Scientist: The target is an HTH HARE-type domain-containing protein from Mycoplasmatota: MKTMLDVAIEFLLEKSGGSQYMEFDTIFDEVEAQLKPKWEKEAAQKELDYSKIRQNKIGELYRLLTVDSRFERNNQGLWITREGFE

The starting antibody Fv is: VH: QVQLQQSGPRLVRPSQTLSLTCAISGDSISSSTVDWSWIRQSPSRGLEWLGRTLLSLRWFNDYAVSVKSRITVNPDTSRNQFTLQLNSVTPEDTALYYCARARYEDGEIAFYYWGQGTLVTVSS VL: QSALTQPASVSGSPGQSITISCTGTSSDVRIIDILTWYQQHPDKAPKVLLYYDDGQFSGVSSRFSGSKSGNTASLTISGLQAEDQADYHCSSVDSSKNWVFGGGTKLTVL

Computed backbone of the complex, before any changes:
């Protein structure tokens, strides 16, 4: 099963071809669209509202993009993959 | 279970190249969520991250500024290992060298797997 | 020296609580977003102890806890035990995605 990082990198490669900067929220929306069934199961198992799980996933994705060297952020806070530049 | 096994010489003369190998078992060097790094430790500098290799659509290499002009980290997919080459060494490169794996999966962002360490002495 | 500053040493008696600080010395180090504490016993590789996740610290033992205020993170060890005698390192990532480590803190259990 794909991870959040797998979805994020694939999405940026598809949309940017390695050249288009994207909003974090746009990247997260795609990650959520692909992984939502898994997160709904997690919410049920933990007896938490989906919104709480979703909030945790937002923070997690942001930290992952911040440390993973395949991603860069410009001065405008937009994200791109290094795959398209080198 | 992931294991990192280091090998390489423990004595290197000044001006020569330090070469170390990290063999991986229980995982693939081609894993897309993994940072394969070299880190060294000395009494004067503590832990010092040197550089990494990782695979996405291509191999990425990033190196610490302090060693960038002298370092190369190379993957070897056929042997499931990666290497450190540090050129033009001086006695200040004497340190305990570790290879390490950082996980970016499930929000756990840290070096959970370390090699056993190789103490390398640079001396004439 | 290091972009992350730790005290060189701390000490405590069994049963006490002690705190080890880690302070970023540059706005380039993202201590707010990413912080990991490693424990290292003699002749062993560092071992992950705590990491910062979603505004909270998560780790392997309830005796170890973390907190953060401004550009300073703190590791607190409660109920100090002899096996806690070790070196402790904080770690973060700079704006170029380079991992950075603090200088390390030697904890002595008296």
């Amino acid at each position: 099963m794909k991870t959040m990082l797998d979805v994020a990198i694939e999405f940026l490669l598809e949309k940017s071809g390695g050249s288009q900067y994207m909003e974090f929220d746009t990247i997260f929306d795609e990650v959520e669209a692909q992984l939502k069934p898994k997160w709904e199961k997690e919410a049920a198992q933990k007896e938490l509202d989906y919104s709480k799980i979703r909030q945790n996933k937002i923070g997690e994705l942001y930290r992952l993009l911040t440390v993973d060297s395949r991603f860069e952020r410009n001065n405008q806070g937009l994200w791109i993959t290094r795959e398209g530049f080198e | 279970q992931v294991q990192l096994q280091q090998s390489g010489p423990r004595l290197v003369r000044p001006s020569q190249t330090l070469s170390l190998t990290c063999a991986i078992s229980g995982d693939s060097i081609s894993s897309s969520t993994v940072d394969w790094s070299w880190i060294r430790q000395s009494p004067s500098r503590g832990l010092e991250w040197l550089g990494r290799t990782l695979l996405s659509l291509r191999w990425f290499n990033d190196y610490a500024v302090s060693v960038k002009s002298r370092i190369t980290v190379n993957p070897d997919t056929s042997r499931n290992q990666f290497t450190l080459q540090l050129n033009s060494v001086t006695p200040e490169d004497t340190a305990l060298y570790y290879c390490a794996r950082a996980r970016y999966e499930d929000g756990e962002i840290a070096f959970y797997y370390w090699g056993q360490g190789t103490l390398v002495t640079v001396s004439s | 020296q290091s972009a992350l500053t730790q005290p060189a040493s701390v000490s405590g008696s069994p049963g006490q609580s002690i705190t080890i600080s880690c302070t970023g010395t540059s706005s380039d180090v993202r201590i707010i977003d990413i912080l990991t504490w490693y424990q290292q016993h003699p002749d062993k590789a560092p071992k992950v102890l705590l990491y910062y996740d979603d505004g909270q610290f998560s780790g392997v033992s309830s005796r170890f806890s973390g907190s953060k205020s401004g550009n300073t993170a703190s590791l607190t060890i409660s109920g100090l035990q002899a096996e806690d005698q070790a070196d402790y390192h904080c770690s973060s990532v700079d704006s170029s995605k380079n991992w950075v480590f603090g200088g390390g803190t030697k904890l002595t259990v008296l």

How does it sit?

Colleague: Every structure and outcome here is a computed estimate, not a measurement. Numbering runs sequentially along each chain. The heavy-chain CDR-H2 loop lies against target Leu13, Arg70, Arg82 and Glu83. CDR-H3 and the light chain gather around the target helix bearing Arg63 and Val67. Each candidate is compared with the template, the best design so far, and only improvements carry forward.

Scientist: Do leucines in place of heavy-chain Ser56 and Phe60 make a weaker binder?

Colleague: Yes, weaker, by prediction. The serine hydrogen-bonds to target Glu83, and the phenylalanine rests against target Arg70, Arg82 and Glu83. Either loss could matter, but this candidate cannot be placed reliably.

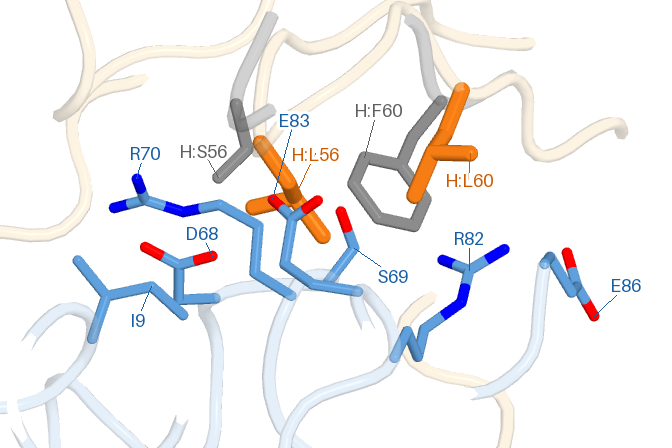
Leucines in place of heavy-chain Ser56 and Phe60, overlaid on the template's pose near target Arg70, Arg82 and Glu83, with old side chains gray, new ones orange and target residues blue. Each close-up shows one of several predicted models, with close polar atoms joined by dashes; the description keeps to bonds found in a majority of the models.

Scientist: I only have budget for improvements. Does leucine in place of heavy-chain Ile109, with asparagine in place of light-chain Asp53, qualify?

Colleague: It doesn't; predicted binding is flat. Leucine touches target Arg63, Leu64 and Val67 as isoleucine does, while asparagine trades a salt bridge with that arginine for a hydrogen bond and packing. The negative charge seems dispensable.

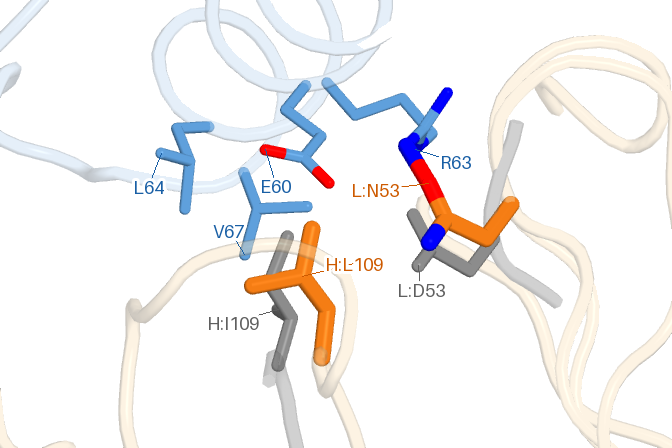
Leucine in place of heavy-chain Ile109 and asparagine in place of light-chain Asp53, beside target Arg63 and Val67.

Scientist: Judge leucine in place of light-chain Ile34 with tryptophan in place of light-chain Tyr52: does binding drop?

Colleague: No, it is predicted to hold steady. The isoleucine contacts target Arg63 and Val67, and the tyrosine grazes that arginine. Where their replacements sit is uncertain.

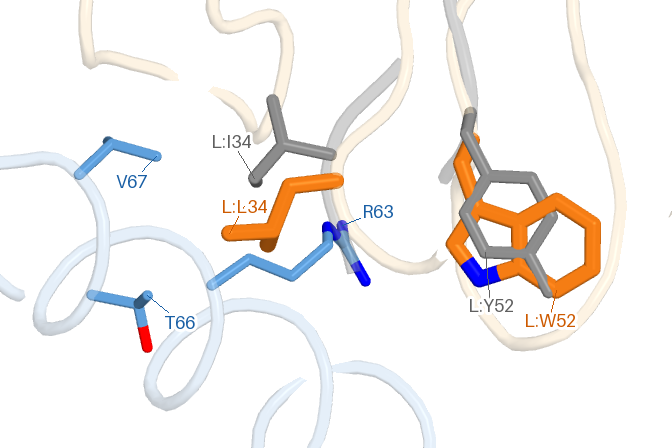
Leucine and tryptophan in place of light-chain Ile34 and Tyr52, near target Arg63 and Val67.

Scientist: With tryptophan in place of heavy-chain Arg52 and phenylalanine in place of heavy-chain Leu57, is binding tighter or looser?

Colleague: Looser, as modelled. The arginine brushes target Ser69, and the leucine fits against target Leu13 and Glu83. The rings may crowd CDR-H2, though no dependable pose confirms it.

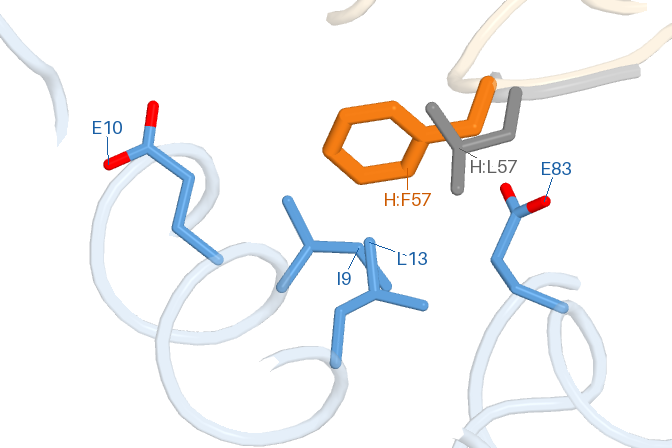
Phenylalanine in place of heavy-chain Leu57, overlaid on the template's pose near target Leu13 and Glu83.

Scientist: Is tyrosine in place of heavy-chain Asp106, with serine in place of light-chain Asp54, predicted to bind better?

Colleague: No, predicted comparable. Tyrosine removes a like charge beside target Glu60 and leans on that residue. Serine exchanges contact with target Asn56 for a hydrogen bond to target Arg63. These contacts don't explain why nothing is gained.

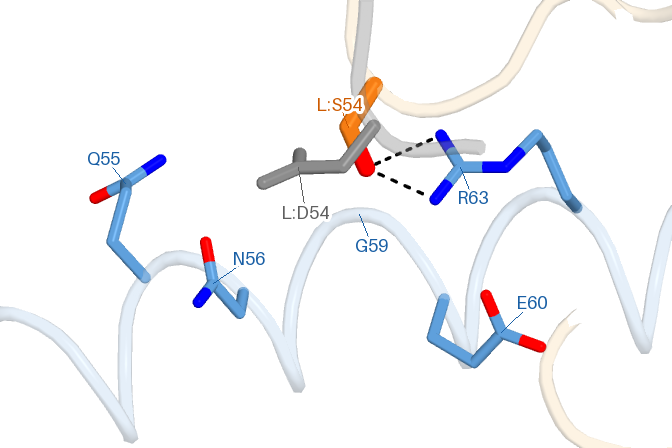
Serine in place of light-chain Asp54, near target Asn56, Glu60 and Arg63.

Scientist: Rate tryptophan in place of light-chain Ile34.

Colleague: Most likely neutral, by prediction. This CDR-L1 position keeps its contact with target Val67 and loses target Arg63, so extra bulk apparently buys nothing.

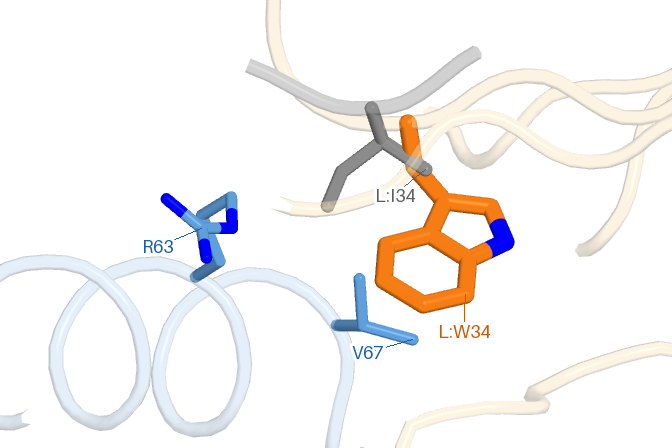
Tryptophan in place of light-chain Ile34, near target Arg63 and Val67.

Scientist: Do phenylalanine in place of heavy-chain Ser56 and tyrosine in place of heavy-chain Gly107 weaken binding?

Colleague: Yes, computed binding is weaker. The serine's hydroxyl, which bonds to target Glu83, is gone. The glycine bonds to target Glu60 through its backbone, and a side chain might distort that part of CDR-H3. The new arrangement is too uncertain to say.

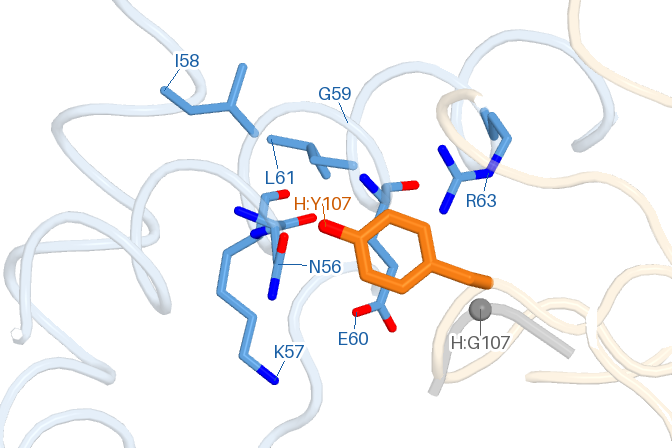
Tyrosine in place of heavy-chain Gly107, overlaid on the template's pose near target Glu60 and Arg63.

Scientist: Does leucine in place of heavy-chain Ser56, with threonine in place of light-chain Ile34, qualify for my budget?

Colleague: It doesn't; predicted binding goes down. One swap removes the hydrogen bond to target Glu83, and the other offers less hydrophobic surface to target Val67. Either could be responsible, and the pose is unresolved.

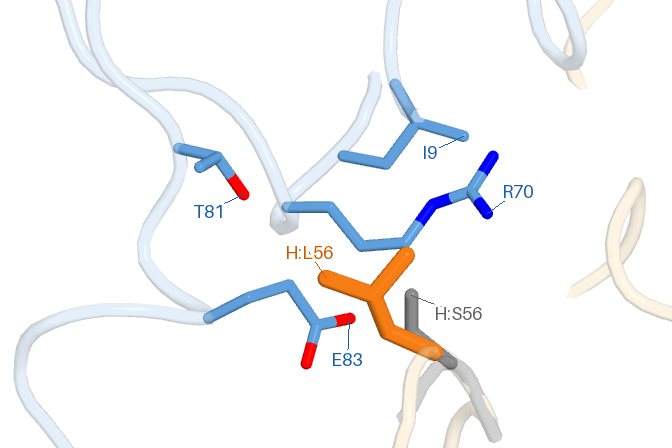
Leucine in place of heavy-chain Ser56, overlaid on the template's pose near target Ile9, Arg70 and Glu83.

Scientist: Judge valine in place of heavy-chain Tyr104: does binding drop?

Colleague: Yes, it is expected to drop. The tyrosine, in CDR-H3, lies against target Val67 and Asp68. Valine may be too short to cover them, but its placement is unclear.

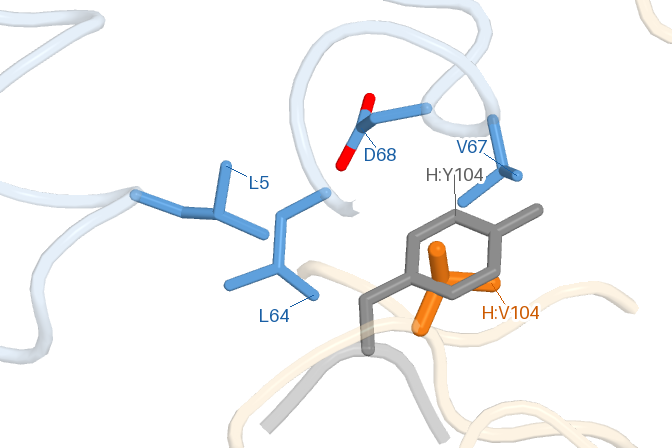
Valine in place of heavy-chain Tyr104, near target Val67 and Asp68.

Scientist: With phenylalanine in place of heavy-chain Glu105 and lysine in place of heavy-chain Gly107, is binding tighter or looser?

Colleague: Looser, by prediction, and without a trustworthy pose. The glutamate touches target Thr3, and the glycine bonds to target Glu60. Both candidates replacing this glycine suffer, hinting that its flexibility matters, though neither isolates it.

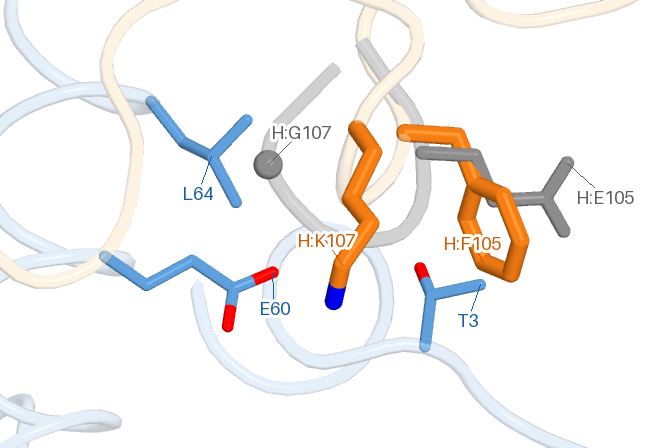
Phenylalanine and lysine in place of heavy-chain Glu105 and Gly107, near target Thr3 and Glu60.

Scientist: Is phenylalanine in place of heavy-chain Leu54 predicted to bind better?

Colleague: Yes, predicted better. Both side chains rest on target Arg70, but a flat aromatic face probably suits arginine better, perhaps through a cation-pi interaction. This candidate becomes the template.

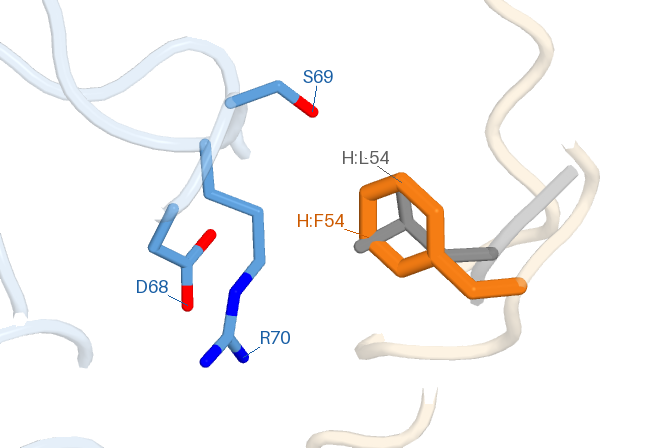
Phenylalanine in place of heavy-chain Leu54, beside target Ser69 and Arg70.

Scientist: Rate leucine in place of heavy-chain Ser56 with serine in place of light-chain Asp53.

Colleague: Highly beneficial, as modelled, and both swaps join the template. Leucine gives up hydrogen bonds to target Arg70 and Glu83 but nestles against both and reaches hydrophobic target Ile9 and Leu13. The new serine holds target Arg63 by a hydrogen bond instead of a salt bridge. Since this leucine also appears in weaker candidates, its value may depend on its partner swap or on nearby heavy-chain Phe54.

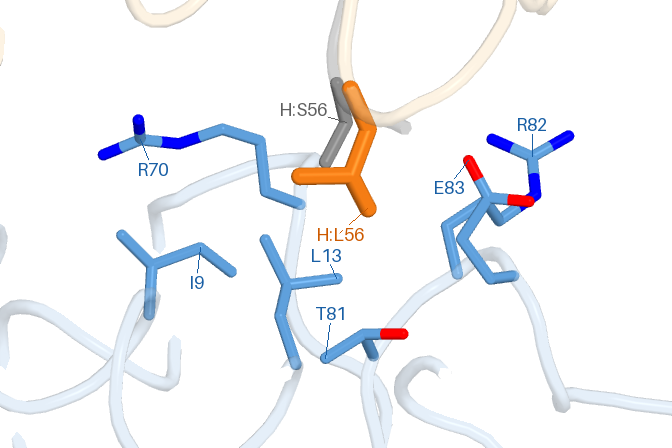
Leucine in place of heavy-chain Ser56, with the previous template overlaid on the new pose, near target Ile9, Leu13, Arg70 and Glu83.

Scientist: Does phenylalanine in place of light-chain Lys97 make a weaker binder?

Colleague: Yes, far weaker, by prediction. This CDR-L3 lysine hydrogen-bonds to the backbone of target Leu65, Thr66, Asp68 and Phe71, apparently capping the end of the helix. The ring touches the same region but cannot donate those bonds.

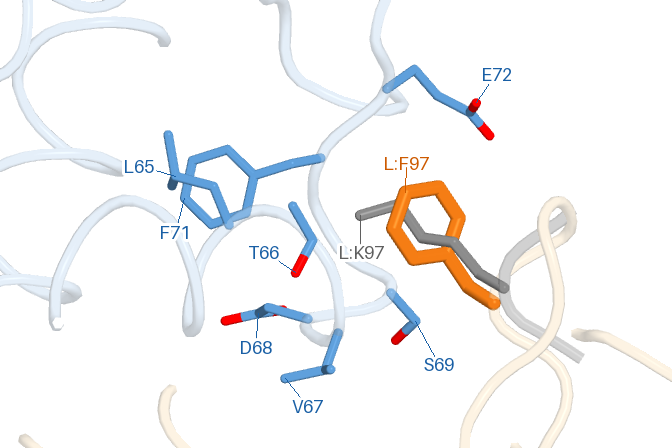
Phenylalanine in place of light-chain Lys97, near target Leu65, Thr66, Asp68 and Phe71.

Scientist: Does valine in place of light-chain Trp99 qualify as an improvement?

Colleague: It doesn't; computed binding goes down. Neither residue touches the target consistently here, but heavy-chain Ile109 loses contact with target Leu64. The tryptophan may support CDR-H3 from behind.

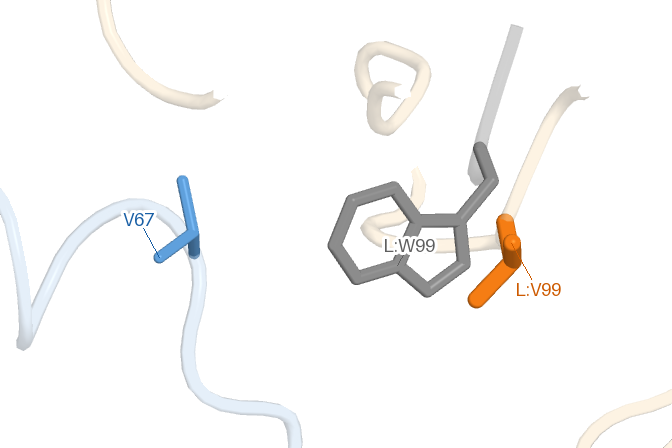
Valine in place of light-chain Trp99, near target Val67.

Scientist: Judge asparagine in place of light-chain Asp33: does binding drop?

Colleague: Yes, predicted binding drops sharply. The aspartate only grazes target Arg63, and the candidate's position is uncertain, so contacts don't explain it. The charge may attract that arginine or help shape CDR-L1.

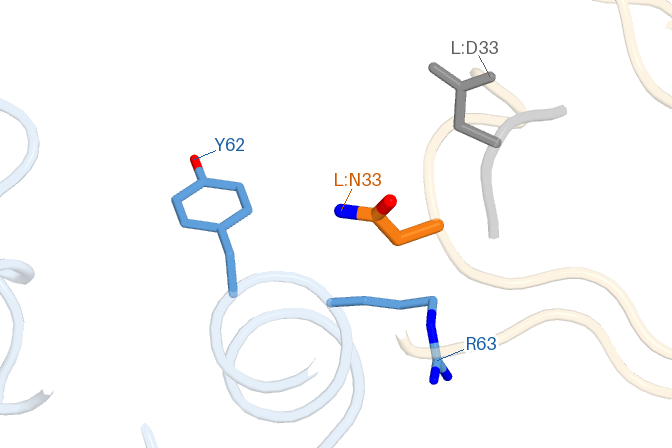
Asparagine in place of light-chain Asp33, overlaid on the template's pose near target Tyr62 and Arg63.

Scientist: With serine in place of heavy-chain Leu57, is binding tighter or looser?

Colleague: Much looser, as modelled. Leucine covers target Leu13, Gly17 and Glu83, with a backbone hydrogen bond to the last. Small, polar serine presumably cannot replace that packing, though where it ends up is unclear.

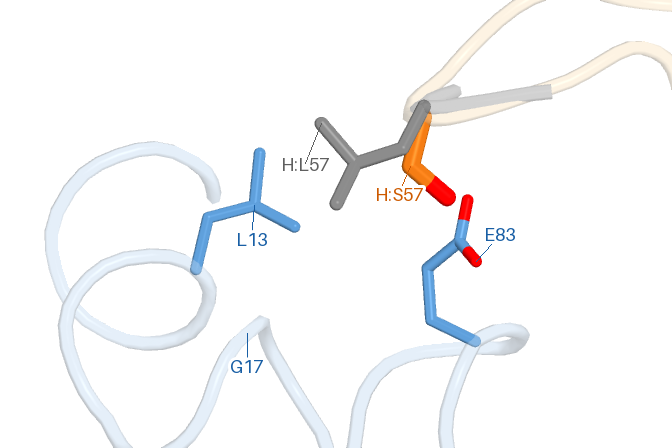
Serine in place of heavy-chain Leu57, overlaid on the template's pose near target Leu13, Gly17 and Glu83.

Scientist: Is phenylalanine in place of heavy-chain Tyr104, with isoleucine in place of light-chain Asp54, predicted to bind better?

Colleague: Yes, predicted better, so both carry forward. In this template the tyrosine merely brushes target Leu5, whereas phenylalanine settles against target Asp68, Ser69 and Arg70. Isoleucine makes no consistent contact but removes a negative charge near target Glu60. Either swap could contribute.

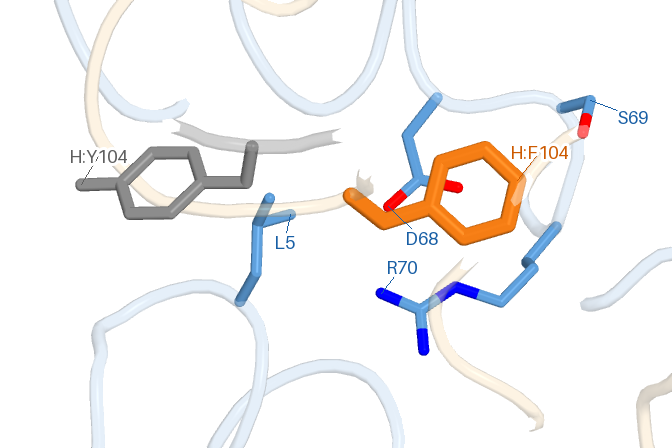
Phenylalanine in place of heavy-chain Tyr104, with the previous template overlaid on the new pose, near target Asp68, Ser69 and Arg70.

Scientist: Rate arginine in place of heavy-chain Ser32 with serine in place of heavy-chain Leu56.

Colleague: Very harmful, by prediction. The CDR-H1 swap loses a backbone hydrogen bond to target Arg70. The restored serine bonds to target Glu83 but no longer reaches target Ile9 and Leu13. Nearby, heavy-chain Arg58 loses its bonds to target Glu83, and heavy-chain Asn61 its bond to target Arg82. That fits leucine anchoring the loop, though the swaps aren't separated.

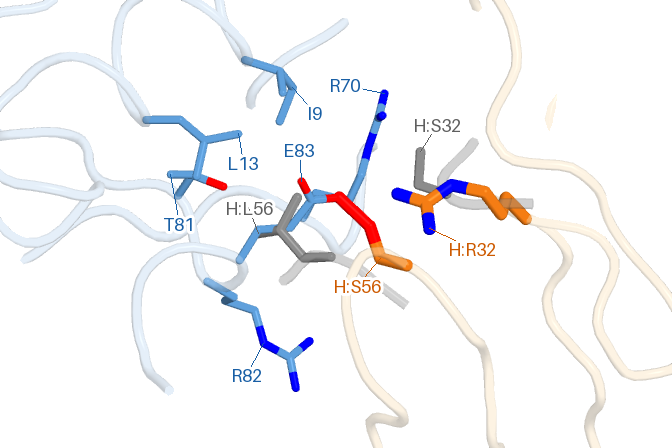
Serine and arginine in place of heavy-chain Leu56 and Ser32, near target Ile9, Leu13, Arg70 and Glu83.

Scientist: Which design ranks best overall?

Colleague: The one with heavy-chain Phe54, Leu56 and Phe104 and light-chain Ser53 and Ile54. It is predicted to bind far better than the start, with a confidently modelled interface.

Its sequence is: VH: QVQLQQSGPRLVRPSQTLSLTCAISGDSISSSTVDWSWIRQSPSRGLEWLGRTFLLLRWFNDYAVSVKSRITVNPDTSRNQFTLQLNSVTPEDTALYYCARARFEDGEIAFYYWGQGTLVTVSS VL: QSALTQPASVSGSPGQSITISCTGTSSDVRIIDILTWYQQHPDKAPKVLLYYSIGQFSGVSSRFSGSKSGNTASLTISGLQAEDQADYHCSSVDSSKNWVFGGGTKLTVL

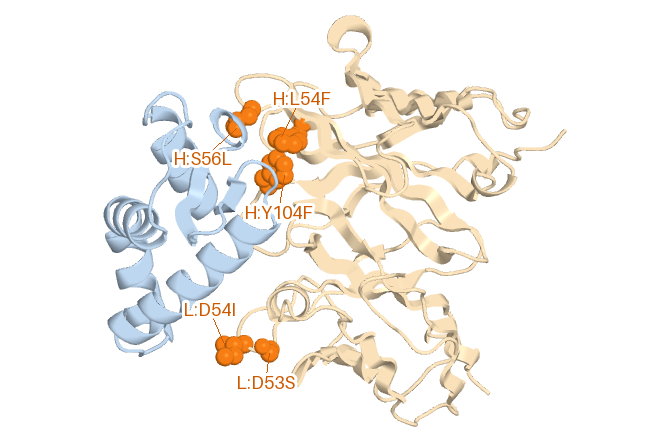
The whole final complex, with the target pale blue, the binder pale orange and side chains differing from the start as orange spheres.

Scientist: What does this target want from a binder?

Colleague: The predictions favor aromatic rings at heavy-chain 54 and 104 against target Ser69 and Arg70, and leucines at heavy-chain 56 and 57 over the patch around target Leu13. Salt bridges flank these, from heavy-chain Arg58 to target Glu83 and heavy-chain Asp62 to target Arg82. Target Val67 takes hydrophobic partners, with some latitude at heavy-chain 109 and light-chain 34.

They also favor keeping light-chain Lys97 for its bonds to the target backbone, along with light-chain Asp33 and Trp99, while light-chain 53 and 54 can be uncharged. They argue against shrinking heavy-chain 57 or 104 and, less certainly, against adding a side chain at heavy-chain Gly107.